# Minibinder variants against a Katanobacteria nuclease-domain protein

The starting design was a 64-residue helical minibinder, set against a Phage-Barnase-EndoU-ColicinE5/D-RelE like nuclease 3 domain-containing protein from Katanobacteria. All structures and binding effects described here were predicted by computation, not measured.

Target sequence: MINTLVNLEDQEEIYTAKSPNGKTIRTHTDYWSKIKNVKHQELKYSLQDALGTISNPDFIHKSLKDDTMQIFYKTQEDGFCLICVVKALNGEGFLVTAYQTKKPKPKGELIWQK

Starting design: MSEEENMSAEEAMRAFKLFLRFLSEVEKNGGSKEDVYEMIKKSKYARFLKSLFYFFFIGEDDDD

Folding the sequences together gives this model.
């Protein structure tokens, strides 16, 4: 007798946001969960909030540590800045991590604002 | 010239999914970030994934 697996879920959903500097940034629902559960358990924003920061940031800087990383900043209604770190490639990118702070200190090259 | 500089978008996506798989396997088996790093070192995409590892586990801000 052959049994079919019953617990198939759409856990592999890829979400995208288009940045104002022309990149299609991808993320995975599973990866967002790992950001929150492993590194930033205090993070109070949703994946939707991260996609919104990528698509409509206040500004974007390059990372000083790795010029392939772009850091998207958007101040939220509660006064925290939601920061999304993106690995950028030719027209595409991937969300690497996210965190929040009331004192953002961008240091790399400014590559987009407003 | 580094192999990371010549990665296509499709290769980068595969490497990113491999990183996600390493995280999941270590989590399932009760391992640590050092186990993830060892898997990265043995992988085809080691240089690319080391940068992801740094930003994911170490980051620019360690106050958390």
């Amino acid at each position: 007798m052959i049994n079919t697996l019953v617990n198939l879920e759409d856990q592999e959903e890829i979400y995208t946001a288009k940045s104002p500097n022309g990149k299609t940034i991808r993320t995975h629902t599973d990866y967002w969960s790992k950001i929150k559960n492993v590194k930033h358990q205090e993070l109070k924003y949703s994946l939707q909030d991260a996609l919104g920061t990528i698509s409509n940031p206040d500004f974007i800087h390059k990372s000083l540590k790795d010029d392939t990383m772009q850091i998207f900043y958007k101040t939220q209604e509660d006064g925290f800045c939601l920061i999304c770190v993106v690995k950028a490639l030719n027209g595409e990118g991937f969300l690497v991590t996210a965190y929040q702070t009331k004192k953002p200190k961008p240091k790399g090259e400014l590559i987009w604002q407003k | 010239m580094s192999e990371e500089e010549n990665m296509s978008a499709e290769e980068a996506m595969r490497a990113f999914k491999l990183f996600l798989r390493f995280l999941s396997e270590v989590e399932k088996n009760g391992g640590s970030k050092e186990d993830v790093y060892e898997m990265i070192k043995k992988s085809k995409y080691a240089r690319f994934l080391k940068s992801l590892f740094y930003f994911f586990f170490i980051g620019e801000d360690d106050d958390d």

The binder sat on the target through its first and third helices. From helix 1, Ala12, Met13 and Phe16 gathered around target Phe94 on a strand, while Phe19, Leu20, Leu23 and Glu27 faced the target helix bearing Tyr31 and Lys34. From helix 3, Phe48, Leu52 and Phe55 lay over the strands around target Val85, Lys87 and Val96, and Phe56 reached the target helix. An acidic tail followed. Each variant was made from, and compared with, the best design so far, called the template.

Variant 1. F56N, F57P and D64K together left predicted affinity about the same. In helix 3, Asn56 traded the phenylalanine's packing on the target helix for a backbone hydrogen bond to target Lys65, and Pro57 met target Tyr99 instead of bonding to Lys39. Lys64 in the tail only grazed target Lys107. The pose shifted, perhaps balancing losses with gains, and the starting design remained the template.

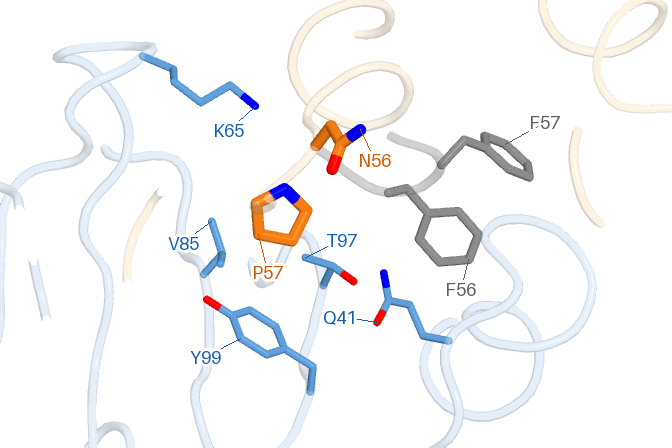
F56N and F57P near target Lys65, Val85 and Tyr99, with the old binder laid onto the new pose, old side chains gray, new ones orange and target residues blue. In every panel, a dashed line is a polar contact in that particular model; the text follows the consensus of the predictions, so the two can differ.

Variant 2. F56L alone gave higher predicted affinity. Phe56 had touched target Tyr31, Lys34, Ile35 and Val38, whereas leucine settled on Ile35, and binder Lys17 gained a salt bridge to target Glu12. A smaller hydrophobic side chain may have fitted against this helix more easily than a rigid ring. This variant became the template.

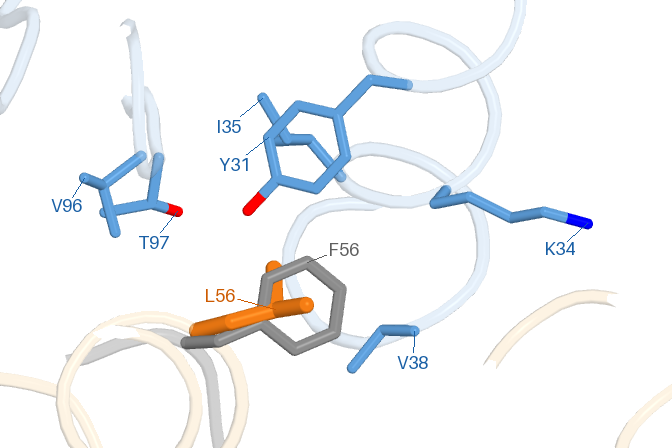
F56L beside target Tyr31, Lys34, Ile35 and Val38.

Variant 3. With A9P, S24N and E25I, all in helix 1, predicted affinity rose. Pro9 lay against target Glu92 as alanine had, and position 25 still had no stable target contact. Asn24 hydrogen-bonded to target Lys34, which the shorter serine had only brushed, and binder Leu56 added packing on target Val38. The new bond was a plausible contributor, but no change was tested alone. All three were carried forward.

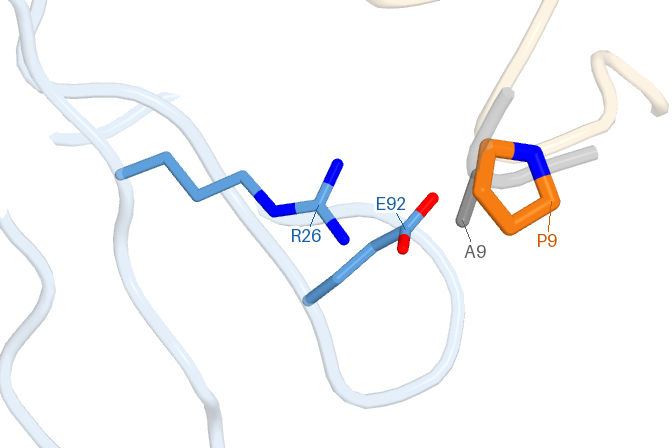
A9P near target Arg26 and Glu92.

Variant 4. Predicted affinity was higher after D64Q, at the end of the tail. In the template, Asp64 had formed a salt bridge with target Lys65 and a backbone hydrogen bond to Lys107; glutamine only skimmed target Leu64 and Lys65. Far away, binder Glu4 gained packing on target Lys87 and Leu89. The local contacts did not explain the gain, but the change was kept.

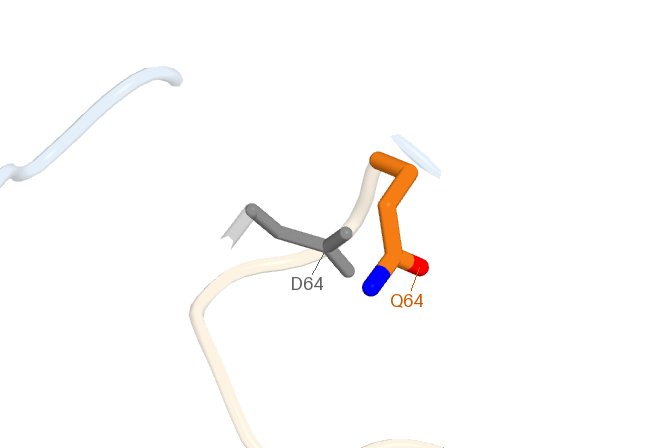
D64Q with the old binder laid onto the new pose and no target residue near enough to be drawn.

Variant 5. L56F, a return to the original residue, lowered predicted affinity. The ring kept leucine's contacts with target Tyr31, Ile35 and Val38, and added Lys34 and a backbone hydrogen bond to Lys39. However, neighbouring Phe57 left target Val38, and binder Glu4 stopped packing on target Lys87. As in variant 2, fit seemed to matter more than reach, and Leu56 stayed.

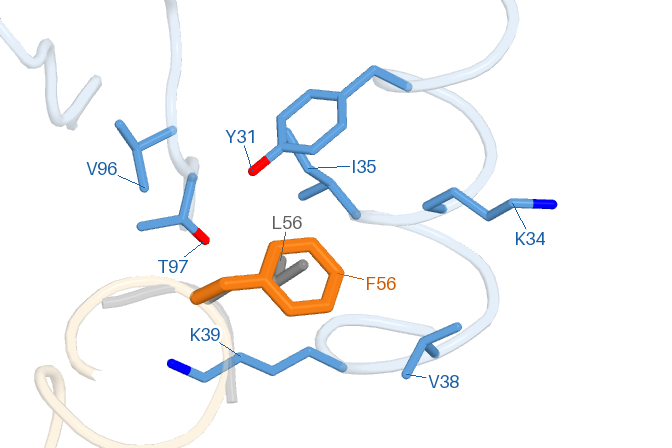
L56F among target Tyr31, Lys34, Ile35, Val38 and Lys39.

Variant 6. A12Q, in helix 1, led to higher predicted affinity. Alanine had touched only target Phe94, while glutamine reached Leu89 as well, probably covering more of this hydrophobic patch while leaving its amide available to water. Binder Asp62 gained a backbone hydrogen bond to target Lys107, though Glu4 lost packing on target Lys87. The template now included Gln12.

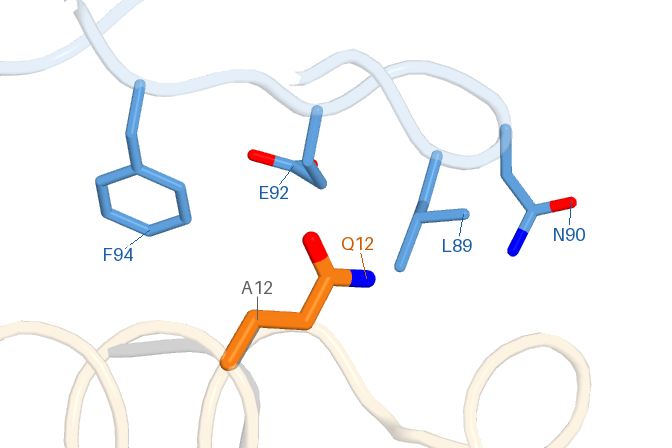
A12Q next to target Leu89, Asn90, Glu92 and Phe94.

Variant 7. For F55W, in helix 3, predicted affinity was much lower. Tryptophan kept the packing on target Ser63, Met69 and Val85 but exchanged Asp66 for Val96. Despite some new contacts elsewhere, binder Leu56 left target Val38, and the tail lost salt bridges to target Lys39 and Lys107. The larger ring may have displaced its neighbours, and it was rejected.

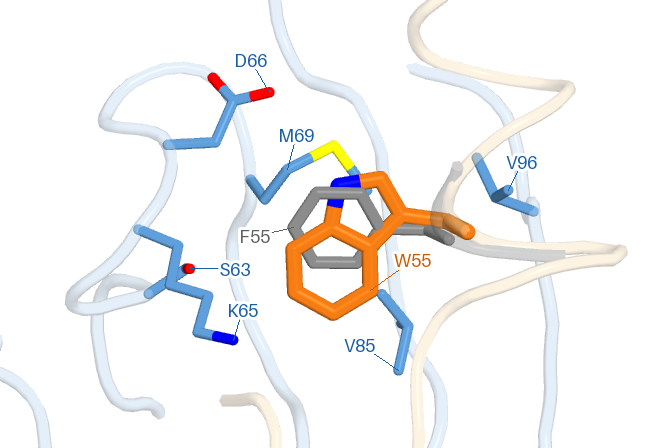
F55W against target Ser63, Asp66, Met69, Val85 and Val96.

Variant 8. Y54L, D61E and D62E combined to lower predicted affinity. Tyr54 in helix 3 had hardly touched target Lys65, and leucine made no lasting contact. In the tail, Glu61 lost the aspartate's salt bridge to target Lys39 and its hold on Tyr99, while Glu62 rested on Tyr99 instead of bonding to Lys107. Charge was conserved, so side-chain length may have mattered, though the changes were not separated. None was kept.

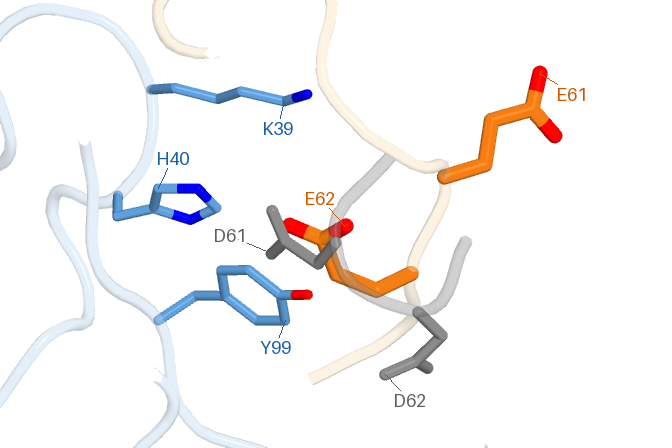
D61E and D62E near target Lys39, His40 and Tyr99, with the old binder laid onto the new pose.

Variant 9. The set M13E, D61K and D63Y also came out lower in predicted affinity. In helix 1, Glu13 replaced methionine's packing on target Ile14, Arg26 and Phe94 with a salt bridge to Arg26 and a hydrogen bond to His28. Lys61 lost hold of target Lys39 and Tyr99, and Tyr63 swapped salt bridges with target Lys65 and Lys107 for a hydrogen bond to Ser63. Lost hydrophobic cover, a less acidic tail, or both could have been responsible. The template stood.

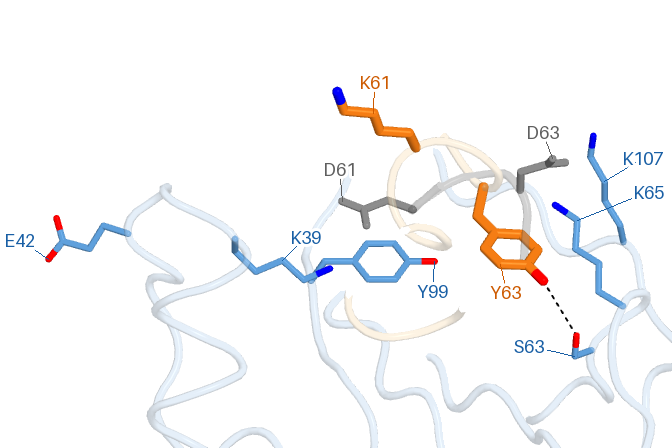
D63Y and D61K near target Lys39, Ser63, Lys65, Tyr99 and Lys107.

Variant 10. Predicted affinity fell with F16M, L52Y and D63W. Met16 in helix 1 kept target Phe94 and gained His28, but lost the ring's contacts with Thr27 and Tyr31. Tyr52 in helix 3 added target Tyr31 to leucine's Lys87 and Val96. Trp63 gave up the aspartate's salt bridges to lie on target Ile71, Val85 and Tyr99. The added aromatic packing apparently did not offset the losses, and all three changes were dropped.

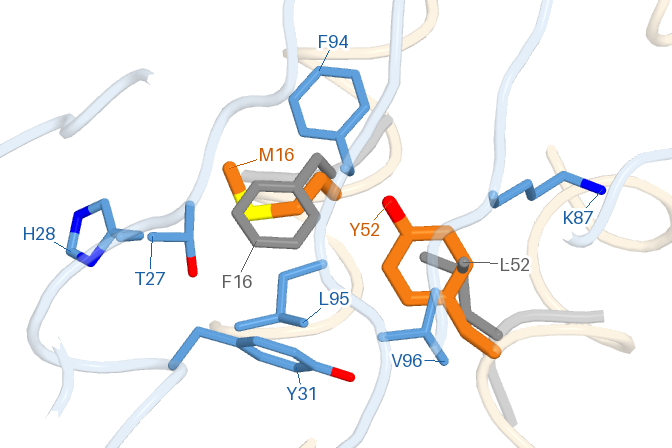
L52Y and F16M around target Thr27, His28, Tyr31, Lys87, Phe94 and Val96.

Variant 11. F19Y added a hydroxyl in helix 1, and predicted affinity was lower. Either ring packed on target Tyr31, and the hydroxyl found no hydrogen-bond partner on the target. Binder Phe16 lost target Thr27, and binder Asp63 lost its salt bridge to target Lys107. An unpaired polar group may have been a cost, although the contacts gave no clear cause. Phe19 was retained.

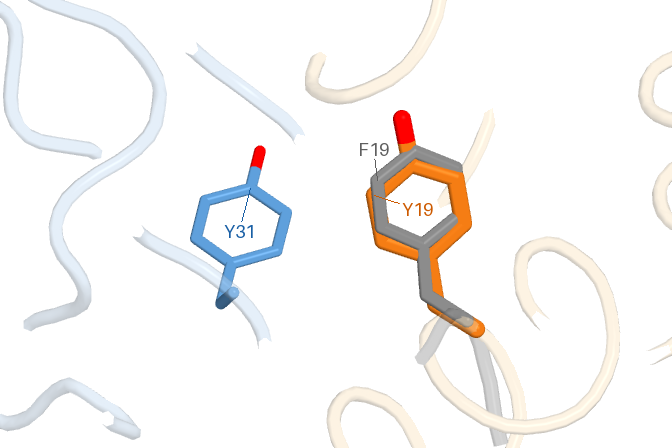
F19Y beside target Tyr31.

Variant 12. Lower predicted affinity followed E4F, in the N-terminal loop. Glutamate had both packed on target Leu89 and formed a salt bridge with Lys87; phenylalanine managed only the packing. This suggested that the charge pair was worth more than a hydrophobic ring here, so Glu4 stayed.

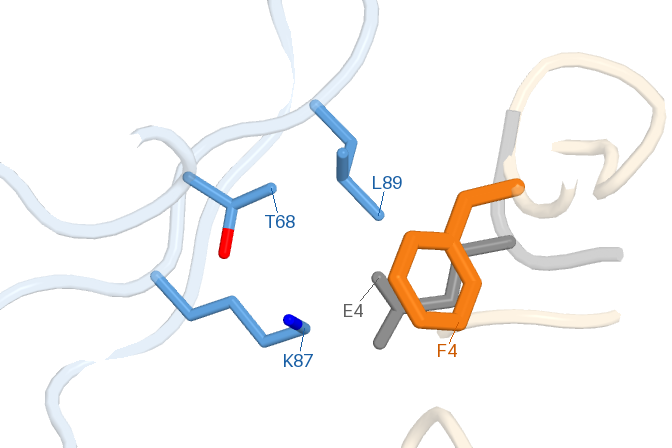
E4F near target Thr68, Lys87 and Leu89.

Variant 13. L20E, in helix 1, sharply lowered predicted affinity. Leucine had nestled among target His28, Asp30, Tyr31 and Lys34. Glutamate hydrogen-bonded to His28 and still touched Tyr31, but lost the others and brought its negative charge close to target Glu12. Repulsion and the cost of partly burying a carboxylate were likely reasons. The variant was discarded.

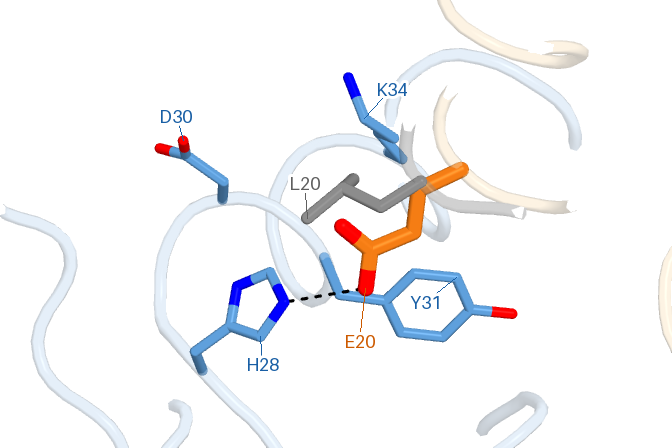
L20E among target His28, Asp30, Tyr31 and Lys34.

Variant 14. L56Y left predicted affinity far lower. Tyrosine touched target Tyr31 and Lys39 but abandoned leucine's hydrophobic partners Ile35 and Val38, and binder Phe57 lost Val38 too. With the phenylalanine results, this suggested that the site suited a compact aliphatic side chain better than a ring, especially one with a polar tip. The template was unchanged.

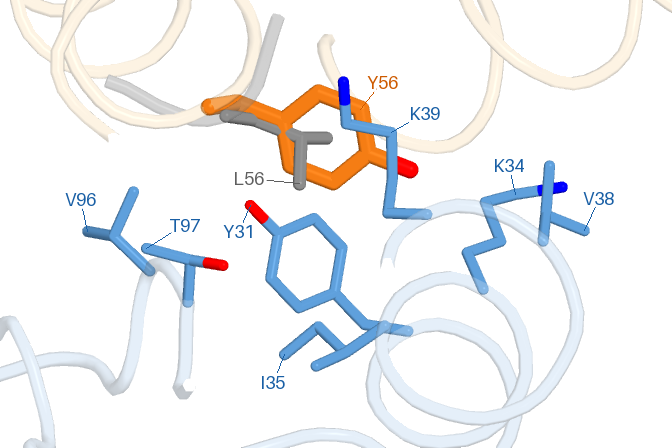
L56Y beside target Tyr31, Ile35, Val38 and Lys39.

Variant 15. Together, M13E, L23M and D63Y produced much lower predicted affinity. Glu13 again paired with target Arg26 at the expense of packing on Ile14 and Phe94. Met23 in helix 1 kept target Lys34 but lost leucine's contact with Tyr31. Tyr63 left the lysines for target Ile71, Ile83, Val85 and Tyr99. The drop exceeded that of variant 9, but the two differed at both positions 23 and 61, so Met23 could not be singled out. Nothing was carried forward.

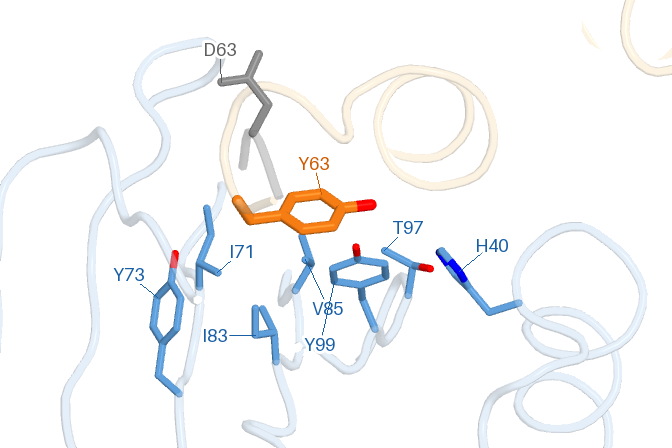
D63Y near target Ile71, Ile83, Val85 and Tyr99, with the old binder laid onto the new pose.

Variant 16. After N24Y, predicted affinity was lower. The asparagine's hydrogen bond to target Lys34 gave way to a glancing contact, and binder Leu20 also lost its packing on that lysine. This supported a role for a small hydrogen-bond acceptor here, and Asn24 remained.

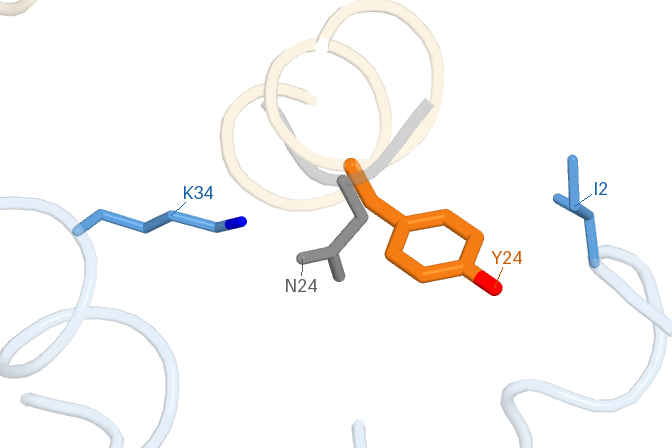
N24Y near target Ile2 and Lys34.

Variant 17. F16N reduced predicted affinity. The phenylalanine had spanned target Thr27, Tyr31 and Phe94, whereas asparagine reached only Phe94, and binder Phe48 lost its own contact with that residue. A short polar side chain probably could not link the target's aromatic rings as phenylalanine did. The change was not adopted.

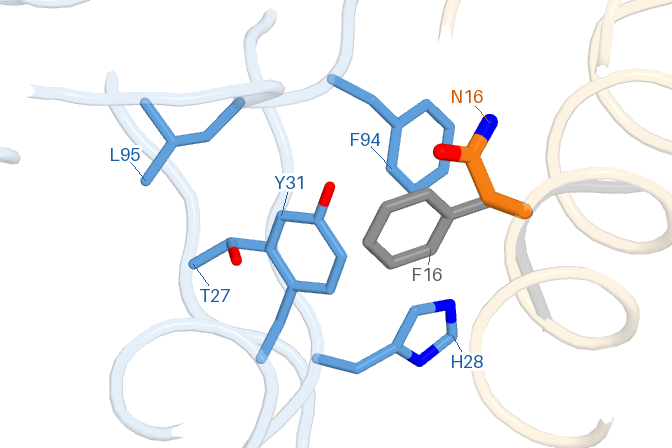
F16N among target Thr27, His28, Tyr31 and Phe94.

The best design overall was variant 6, carrying A9P, A12Q, S24N, E25I, F56L and D64Q. Its predicted affinity was much higher than that of the starting design, and its interface was modelled with confidence.

Final design: MSEEENMSPEEQMRAFKLFLRFLNIVEKNGGSKEDVYEMIKKSKYARFLKSLFYFLFIGEDDDQ

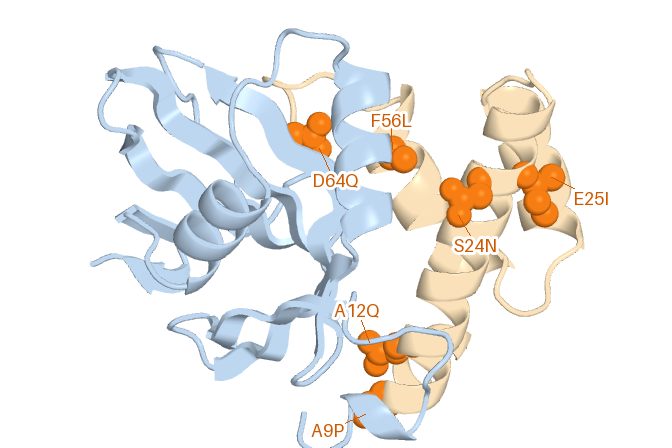
The whole final complex, with the target pale blue, the binder pale orange and side chains that differ from the start as orange spheres.

For this target, the predictions favored a closely fitted hydrophobic centre. In binder helix 1, that meant phenylalanine at 16 between target Tyr31 and Phe94, phenylalanine at 19 on Tyr31, and leucine at 20 against His28, Tyr31 and Lys34. In helix 3, it meant phenylalanine at 55 over target Met69 and Val85, and leucine at 56 on Ile35 and Val38. Binder Met13, Leu23 and Leu52 added packing, although they were changed only in combinations.

Around that centre, the predictions favored polar side chains, many facing the target's lysines. Binder Glu4 paired with target Lys87, Asn24 and Glu27 met target Lys34, and Gln12 extended the cover of target Leu89 and Phe94. In the tail, Asp61 and Asp63 paired with target Lys39, Lys65 and Lys107, though they too were never changed alone, and glutamine did better than aspartate at 64.

The changes most clearly to be avoided, by prediction, were a negative charge at binder position 20, tryptophan at 55 and tyrosine at 56. Less costly but still unfavorable were phenylalanine at 4 or 56, asparagine at 16, and tyrosine at 19 or 24.